Target, a site-specific integrase from Escherichia coli (possibly one domain of it): MCAPNTIDTYARGVNDWLAFCHSVALTAAVAGRDTVALYVRSLHTGRQLAAATIRHRLTVVRLYNDWLCEEGIRERNPVRRGVWKTEGKEKLV

Starting binder, a nanobody (VHH): DVQLVESGGGLVQPGGSLRLSCAASGDKFRVFFYGWYRQAPGKQRELVATIFSRYLQDYADSVKGRFTISRDNAKNTVYLQMNSLRPEDTAVYYCNALVLNSGGWVKLYWGQGTLVTVSS

The site was largely helical. One side presented target Ile7, Tyr10, Ala11, Val14, Asn15, Leu18 and Ala19, and the other Leu63, Tyr64 and Trp67, bordered by the acidic Asp66, Glu70 and Glu71. The nanobody's CDR3 lay mainly along the first side, CDR2 reached Leu63, and CDR1 bridged the two. Numbering is sequential along each chain rather than by an antibody scheme, and all edits were to the binder. Every structure and binding effect described here was computed, and none was measured.

The first design changed leucine 98 to phenylalanine and leucine 108 to phenylalanine, both in CDR3. Leu98 had rested against target Tyr10 and Ala11, and Leu108 against Ile7. It was predicted to bind far worse than the start, which remained the running best. No reliable binding arrangement emerged. Rigid rings may have been too bulky against this helix, although the two edits could not be separated.

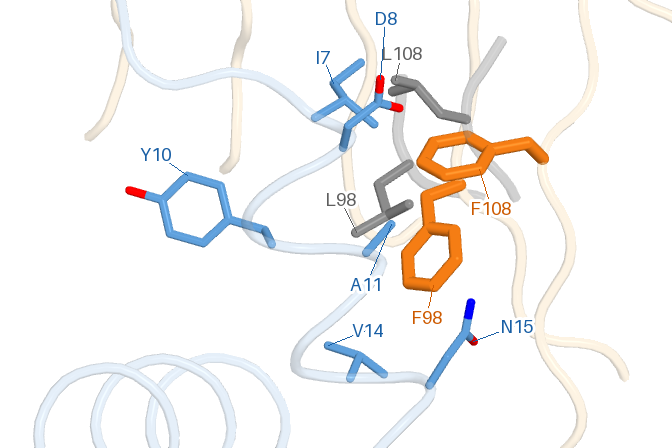
Leucine 98 to phenylalanine and leucine 108 to phenylalanine near target Ile7, Tyr10 and Ala11, with old side chains gray, new ones orange and target residues blue. Throughout, dashed lines are the polar contacts of just the one model drawn; the text counts only contacts that most of the models share.

Design 2 changed serine 53 to glycine in CDR2, where the serine had only grazed target Glu70. It was a better predicted binder and became the running best. Gly53 made little contact itself, but binder Arg54 gained a backbone hydrogen bond to Glu70, while Phe32 lost touch with target Val14. Glycine's small size and flexibility probably let the loop settle against the helix.

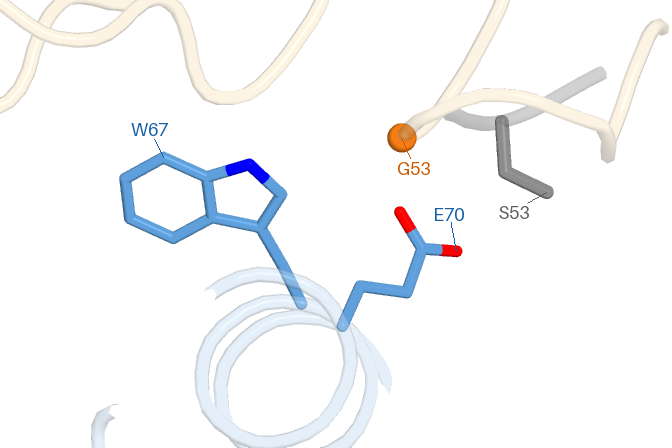
Serine 53 to glycine, with target Trp67 and Glu70.

Design 3 combined arginine 54 to phenylalanine with leucine 98 to asparagine. Arg54 had made that backbone bond, and Leu98 had lain against target Ile7, Tyr10 and Ala11. The pair was expected to give a much weaker binder, and the complex could not be modelled with confidence. Removing a positive charge near the glutamates and placing a polar amide on a nonpolar patch were both plausible causes.

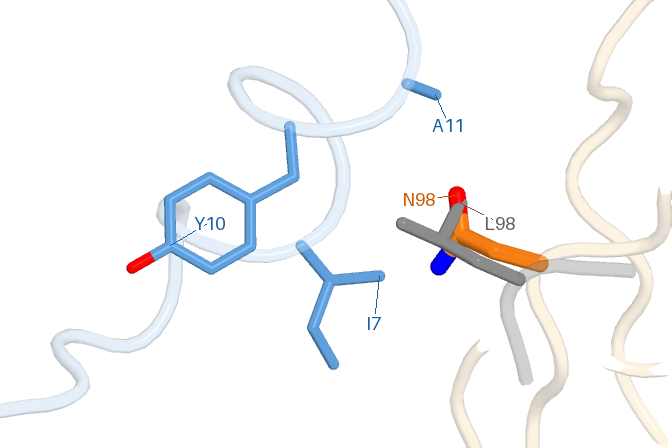
Leucine 98 to asparagine, with target Ile7, Tyr10 and Ala11.

In design 4, the edit was arginine 30 to tyrosine in CDR1. The arginine had leaned on target Trp67 and Ile73 and formed a salt bridge with Glu71. This was predicted to impair binding severely. Tyr30 retained only the Trp67 contact, suggesting that a ring could not replace a long side chain with a charged tip.

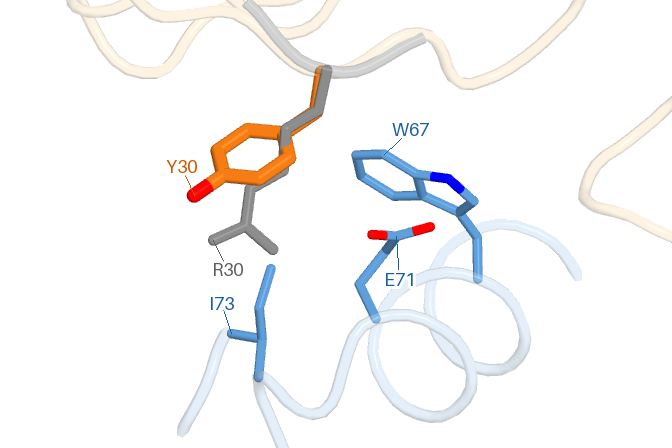
Arginine 30 to tyrosine, with target Trp67, Glu71 and Ile73.

Design 5 changed tryptophan 105 to proline in CDR3, where the indole had covered target Asn15, Leu18 and Ala19. It was predicted to bind worse. Proline scarcely reached Asn15 and Leu18, and binder Asp58 left target Met1. New contacts from binder Phe32 to Val14 and Leu56 to Leu63 apparently did not compensate for the missing ring.

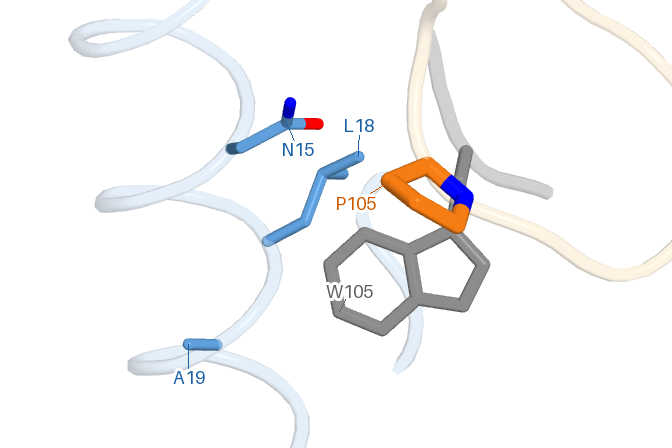
Tryptophan 105 to proline, with target Asn15, Leu18 and Ala19.

Design 6 paired tyrosine 59 to phenylalanine with leucine 108 to phenylalanine. Tyr59, in CDR2, had no lasting target contact, whereas Leu108 touched Ile7. The result was a poorer predicted binder. Phe59 stayed out of the interface, Phe108 still met Ile7, and Asp58 again lost Met1. Crowding at 108 would fit design 1 as well, but the contacts did not establish it.

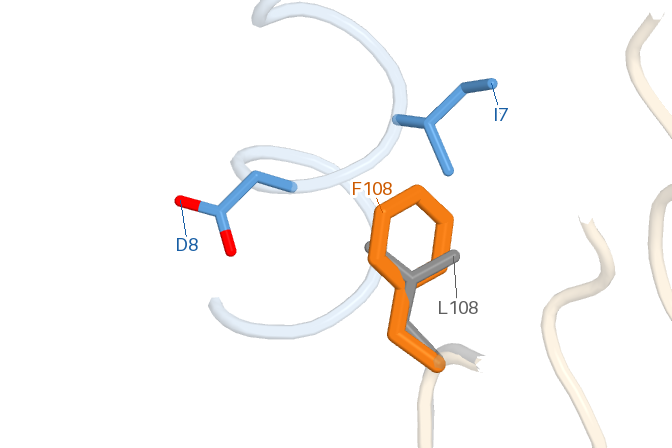
Leucine 108 to phenylalanine, with target Ile7 and Asp8.

Design 7 changed phenylalanine 32 to tryptophan in CDR1, at a position nestled among target Leu63, Tyr64 and Trp67. The edit was predicted to improve binding and was carried into the running best. Trp32 kept those partners and also reached Val14, so the larger ring probably filled more of the hydrophobic space between the helices.

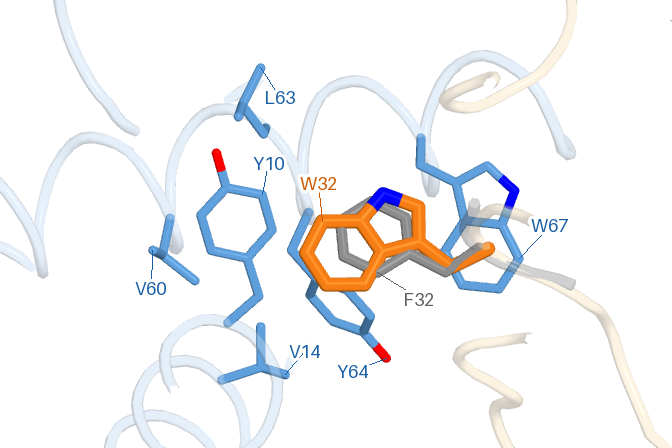
Phenylalanine 32 to tryptophan, with target Val14, Leu63, Tyr64 and Trp67.

Design 8 joined arginine 30 to asparagine with leucine 100 to phenylalanine. Arg30 had engaged target Trp67, Ile73 and Glu71, and CDR3's Leu100 had also touched Trp67. A far weaker binder was expected. Asn30 kept only Trp67, although Phe100 added Tyr64, binder Arg54 paired with Glu71, and Trp105 reached target His22. Loss of Arg30 was the likelier cause given design 4, though Phe100 was not tested alone.

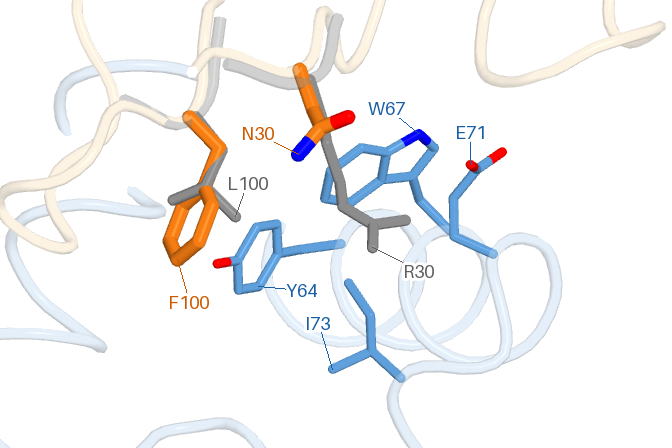
Arginine 30 to asparagine and leucine 100 to phenylalanine, with target Tyr64, Trp67, Glu71 and Ile73.

Design 9 changed valine 31 to isoleucine and tryptophan 32 to isoleucine. Val31 had only brushed target Trp67, while Trp32 spanned Val14, Leu63, Tyr64 and Trp67. Predicted binding was about the same, and design 7 remained the running best. Ile31 stayed peripheral, and Ile32 held only Tyr64 and Trp67. Elsewhere, binder Val106 gained Ala11 and Trp110 gained Pro4, while Phe33, Leu47 and Leu98 each gave up some contact. These shifts may have roughly cancelled.

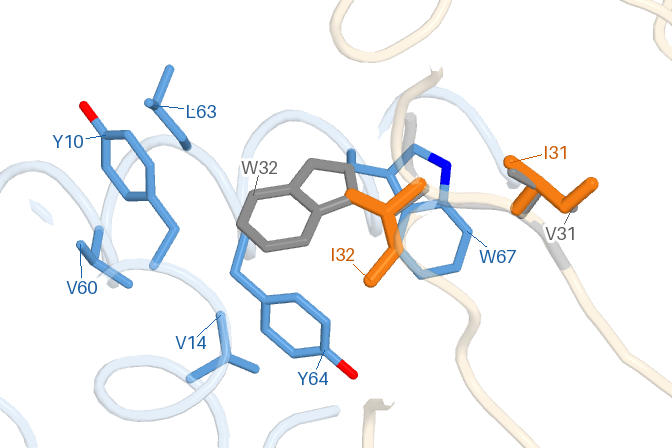
Tryptophan 32 to isoleucine and valine 31 to isoleucine, with target Val14, Leu63, Tyr64 and Trp67.

Design 10 combined tryptophan 32 to isoleucine with tyrosine 59 to leucine, replacing the ring between the helices and a residue without steady target contact. It was predicted to bind better and took over as the running best. Ile32 again met Tyr64 and Trp67, Leu59 remained outside the interface, and binder Phe33 and Leu47 lost target Tyr10 and Ala3. Binder Arg54, however, now lay against Glu70 and formed salt bridges with Glu70 and Glu71. A repositioned CDR2 may have been responsible, but neither edit could be credited alone.

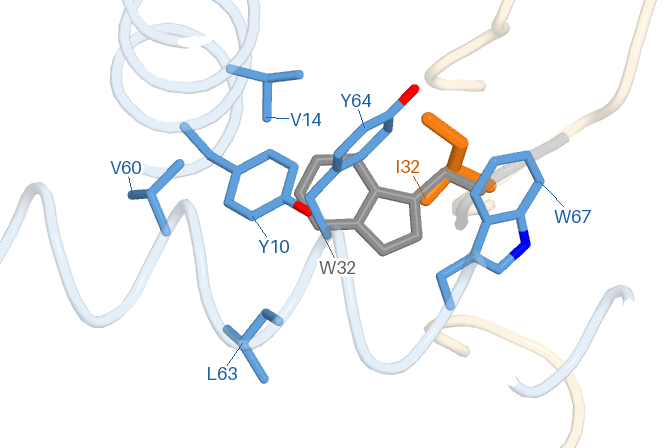
Tryptophan 32 to isoleucine, with target Val14, Leu63, Tyr64 and Trp67.

The edit in design 11 was glycine 104 to valine, at a CDR3 position in faint contact with target Leu18. It was expected to be a weaker binder. Val104 reached target His22, but binder Trp110 lost Pro4. A branched residue may have distorted a turn that glycine accommodated easily.

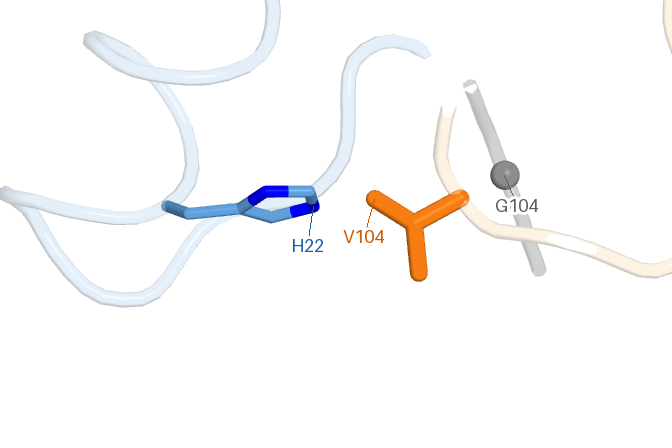
Glycine 104 to valine, with target His22.

Design 12 changed leucine 56 to histidine in CDR2 and leucine 108 to valine in CDR3. Leu56 had no persistent partner, and Leu108 sat on target Ile7. This better predicted binder became the running best. His56 lay against Leu63 and hydrogen-bonded to Asp66, as suits a polar ring at the edge of a hydrophobic patch, and Val108 kept Ile7. Binder Phe33, Phe52 and Asn96 gained Tyr10, Tyr64 and Ile7, respectively. The Arg54 salt bridge to Glu70 was lost, as were contacts near the target's N-terminus.

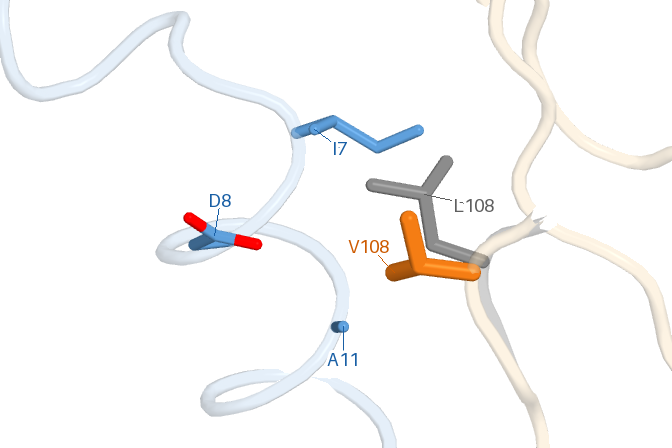
Leucine 108 to valine, with target Ile7, Asp8 and Ala11.

Design 13 reverted histidine 56 to leucine, replacing the residue that touched target Leu63 and Asp66 while retaining Val108. The reversion was predicted to impair binding. Leu56 only skimmed Leu63 and had no bond to Asp66, and binder Phe52 lost Tyr64, although Tyr37 regained Pro4. This isolated a benefit of His56, probably from combining packing with a hydrogen bond.

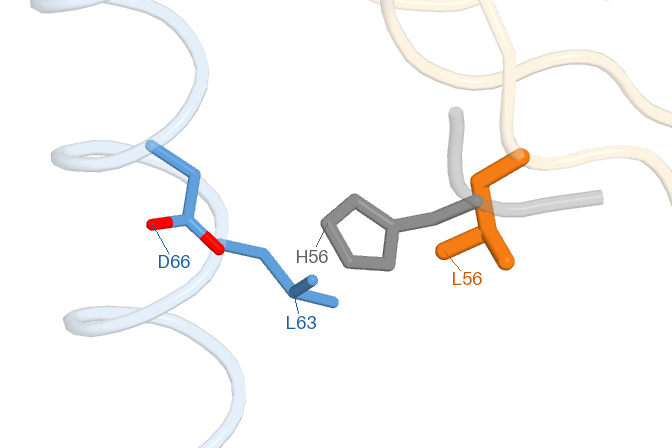
Histidine 56 to leucine, with target Leu63 and Asp66.

Design 14 paired glycine 53 to lysine with valine 106 to phenylalanine. Gly53 had lightly touched target Trp67 and Glu70. Val106 had fitted against Ala11 and Val14, its backbone hydrogen-bonded to Asn15. The design was predicted to bind far worse, and no dependable model of the complex was obtained. Both edits added bulk close to a helix, so either could have caused a clash.

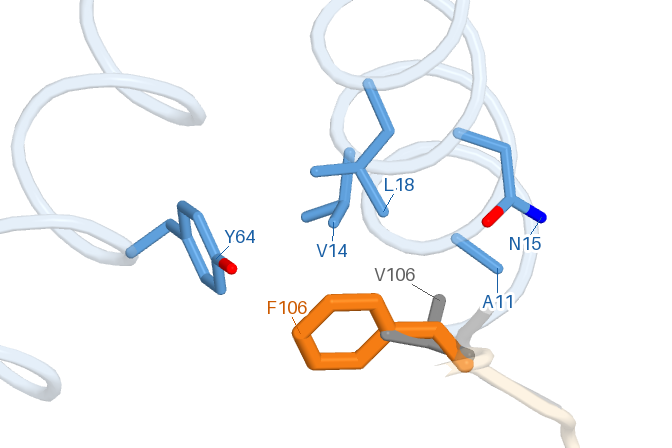
Valine 106 to phenylalanine, with target Ala11, Val14, Asn15, Leu18 and Tyr64.

Design 15 changed phenylalanine 52 to isoleucine in CDR2, where the ring had sat among target Tyr10, Leu63 and Tyr64. It was a much poorer predicted binder. Ile52 kept Tyr10 and Leu63 but missed Tyr64. Hydrophobicity alone thus seemed insufficient, and the ring's reach and flat shape probably mattered.

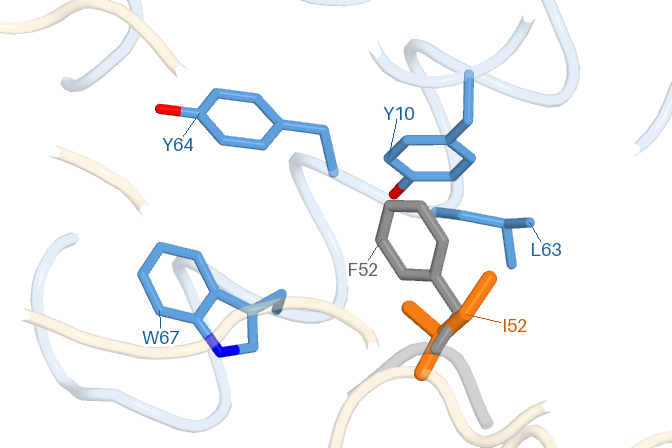
Phenylalanine 52 to isoleucine, with target Tyr10, Leu63, Tyr64 and Trp67.

Design 16 combined phenylalanine 52 to glutamate with tyrosine 55 to tryptophan. Phe52 had occupied that same cluster, and Tyr55 had rested on target Glu70. The edits were predicted to impair binding greatly. Glu52 hydrogen-bonded to Tyr10 but lost the packing, and binder His56 separated from Leu63 and Asp66. Trp55 kept Glu70 and added a hydrogen bond to it. A charge in the nonpolar cluster was the likelier problem.

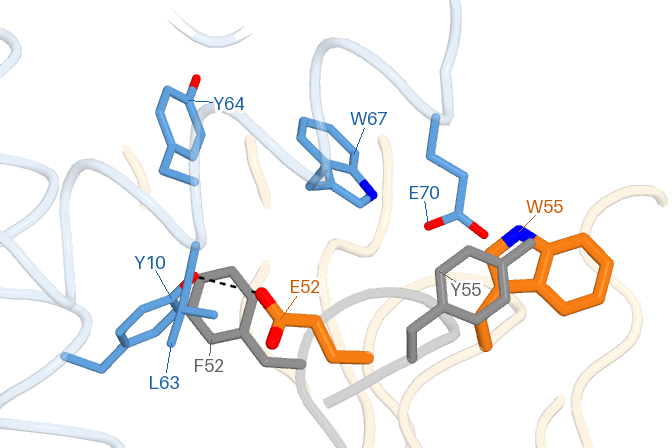
Phenylalanine 52 to glutamate and tyrosine 55 to tryptophan, with target Tyr10, Leu63, Tyr64 and Glu70.

Design 17 changed phenylalanine 52 to methionine and glycine 53 to asparagine, replacing the ring on target Tyr10, Leu63 and Tyr64 and its neighbor near Trp67 and Glu70. It was expected to be a weaker binder. Met52 shifted to Trp67. Asn53 lay against Glu70 and hydrogen-bonded to it, but binder Arg54 lost its packing and backbone bond there, and Tyr55 lost its packing. The new bond apparently came at the expense of the loop's overall fit.

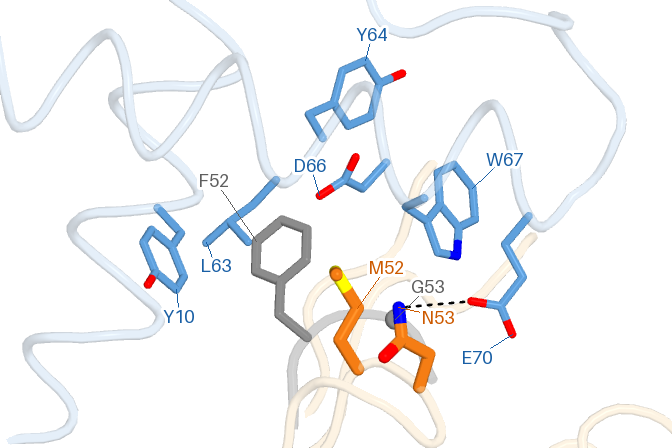
Phenylalanine 52 to methionine and glycine 53 to asparagine, with target Tyr10, Leu63, Tyr64, Trp67 and Glu70.

In design 18, the edit was valine 31 to proline, at a CDR1 position marginally touching target Trp67. Predicted binding was essentially unchanged, and the edit was not kept. Pro31 was equally peripheral, suggesting that this side chain contributed little.

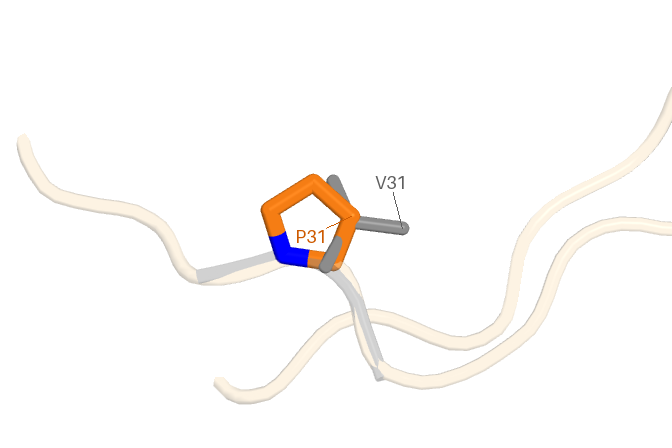
Valine 31 to proline, with no target residue near enough to be drawn.

Design 19 joined asparagine 96 to isoleucine with tryptophan 105 to histidine. Asn96 had touched target Ile7, and Trp105 had covered Asn15, Leu18 and Ala19. It was predicted to bind worse. Ile96 kept Ile7, but binder Leu98 lost it, and His105 had no stable partner. As in design 5, a smaller residue at 105 probably left this patch uncovered, although Ile96 may have contributed.

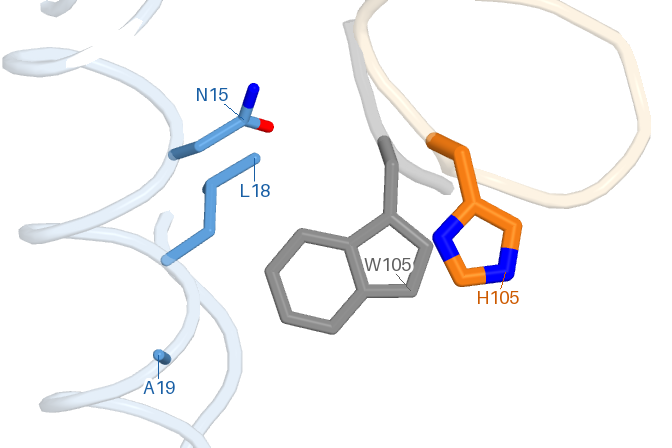
Tryptophan 105 to histidine, with target Asn15, Leu18 and Ala19.

Design 12 was the overall best, with a confidently modelled interface and far better predicted binding than the start. It carried Ile32, Gly53, His56, Leu59 and Val108.

Final binder: DVQLVESGGGLVQPGGSLRLSCAASGDKFRVIFYGWYRQAPGKQRELVATIFGRYHQDLADSVKGRFTISRDNAKNTVYLQMNSLRPEDTAVYYCNALVLNSGGWVKVYWGQGTLVTVSS

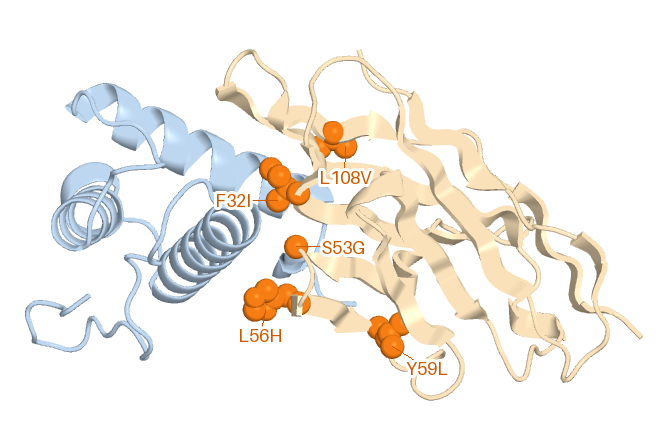
The whole final complex, with the target pale blue, the binder pale orange and side chains that differ from the start as orange spheres.

The predictions favored a closely fitted hydrophobic center with polar partners along the acidic rim. At the center, they preferred the aromatic ring of binder Phe52 against target Tyr10, Leu63 and Tyr64, and accepted either tryptophan or isoleucine at 32 beside Tyr64 and Trp67. At the rim, they favored Arg30 for Glu71, His56 for Asp66, and glycine at 53, which appeared to let the Arg54 backbone reach Glu70. Along the other helix, the preferred CDR3 used the aliphatic Leu98, Val106 and Val108 against Ile7, Tyr10, Ala11 and Val14, with the broad Trp105 over Asn15, Leu18 and Ala19. Position 31 appeared tolerant.

The predictions argued against removing the charge at 30 or the ring at 52, shrinking 105, or putting valine at 104. On the less certain evidence of paired edits, they also disfavored bulk at 53, phenylalanine at 98, 106 or 108, and a polar side chain at 98.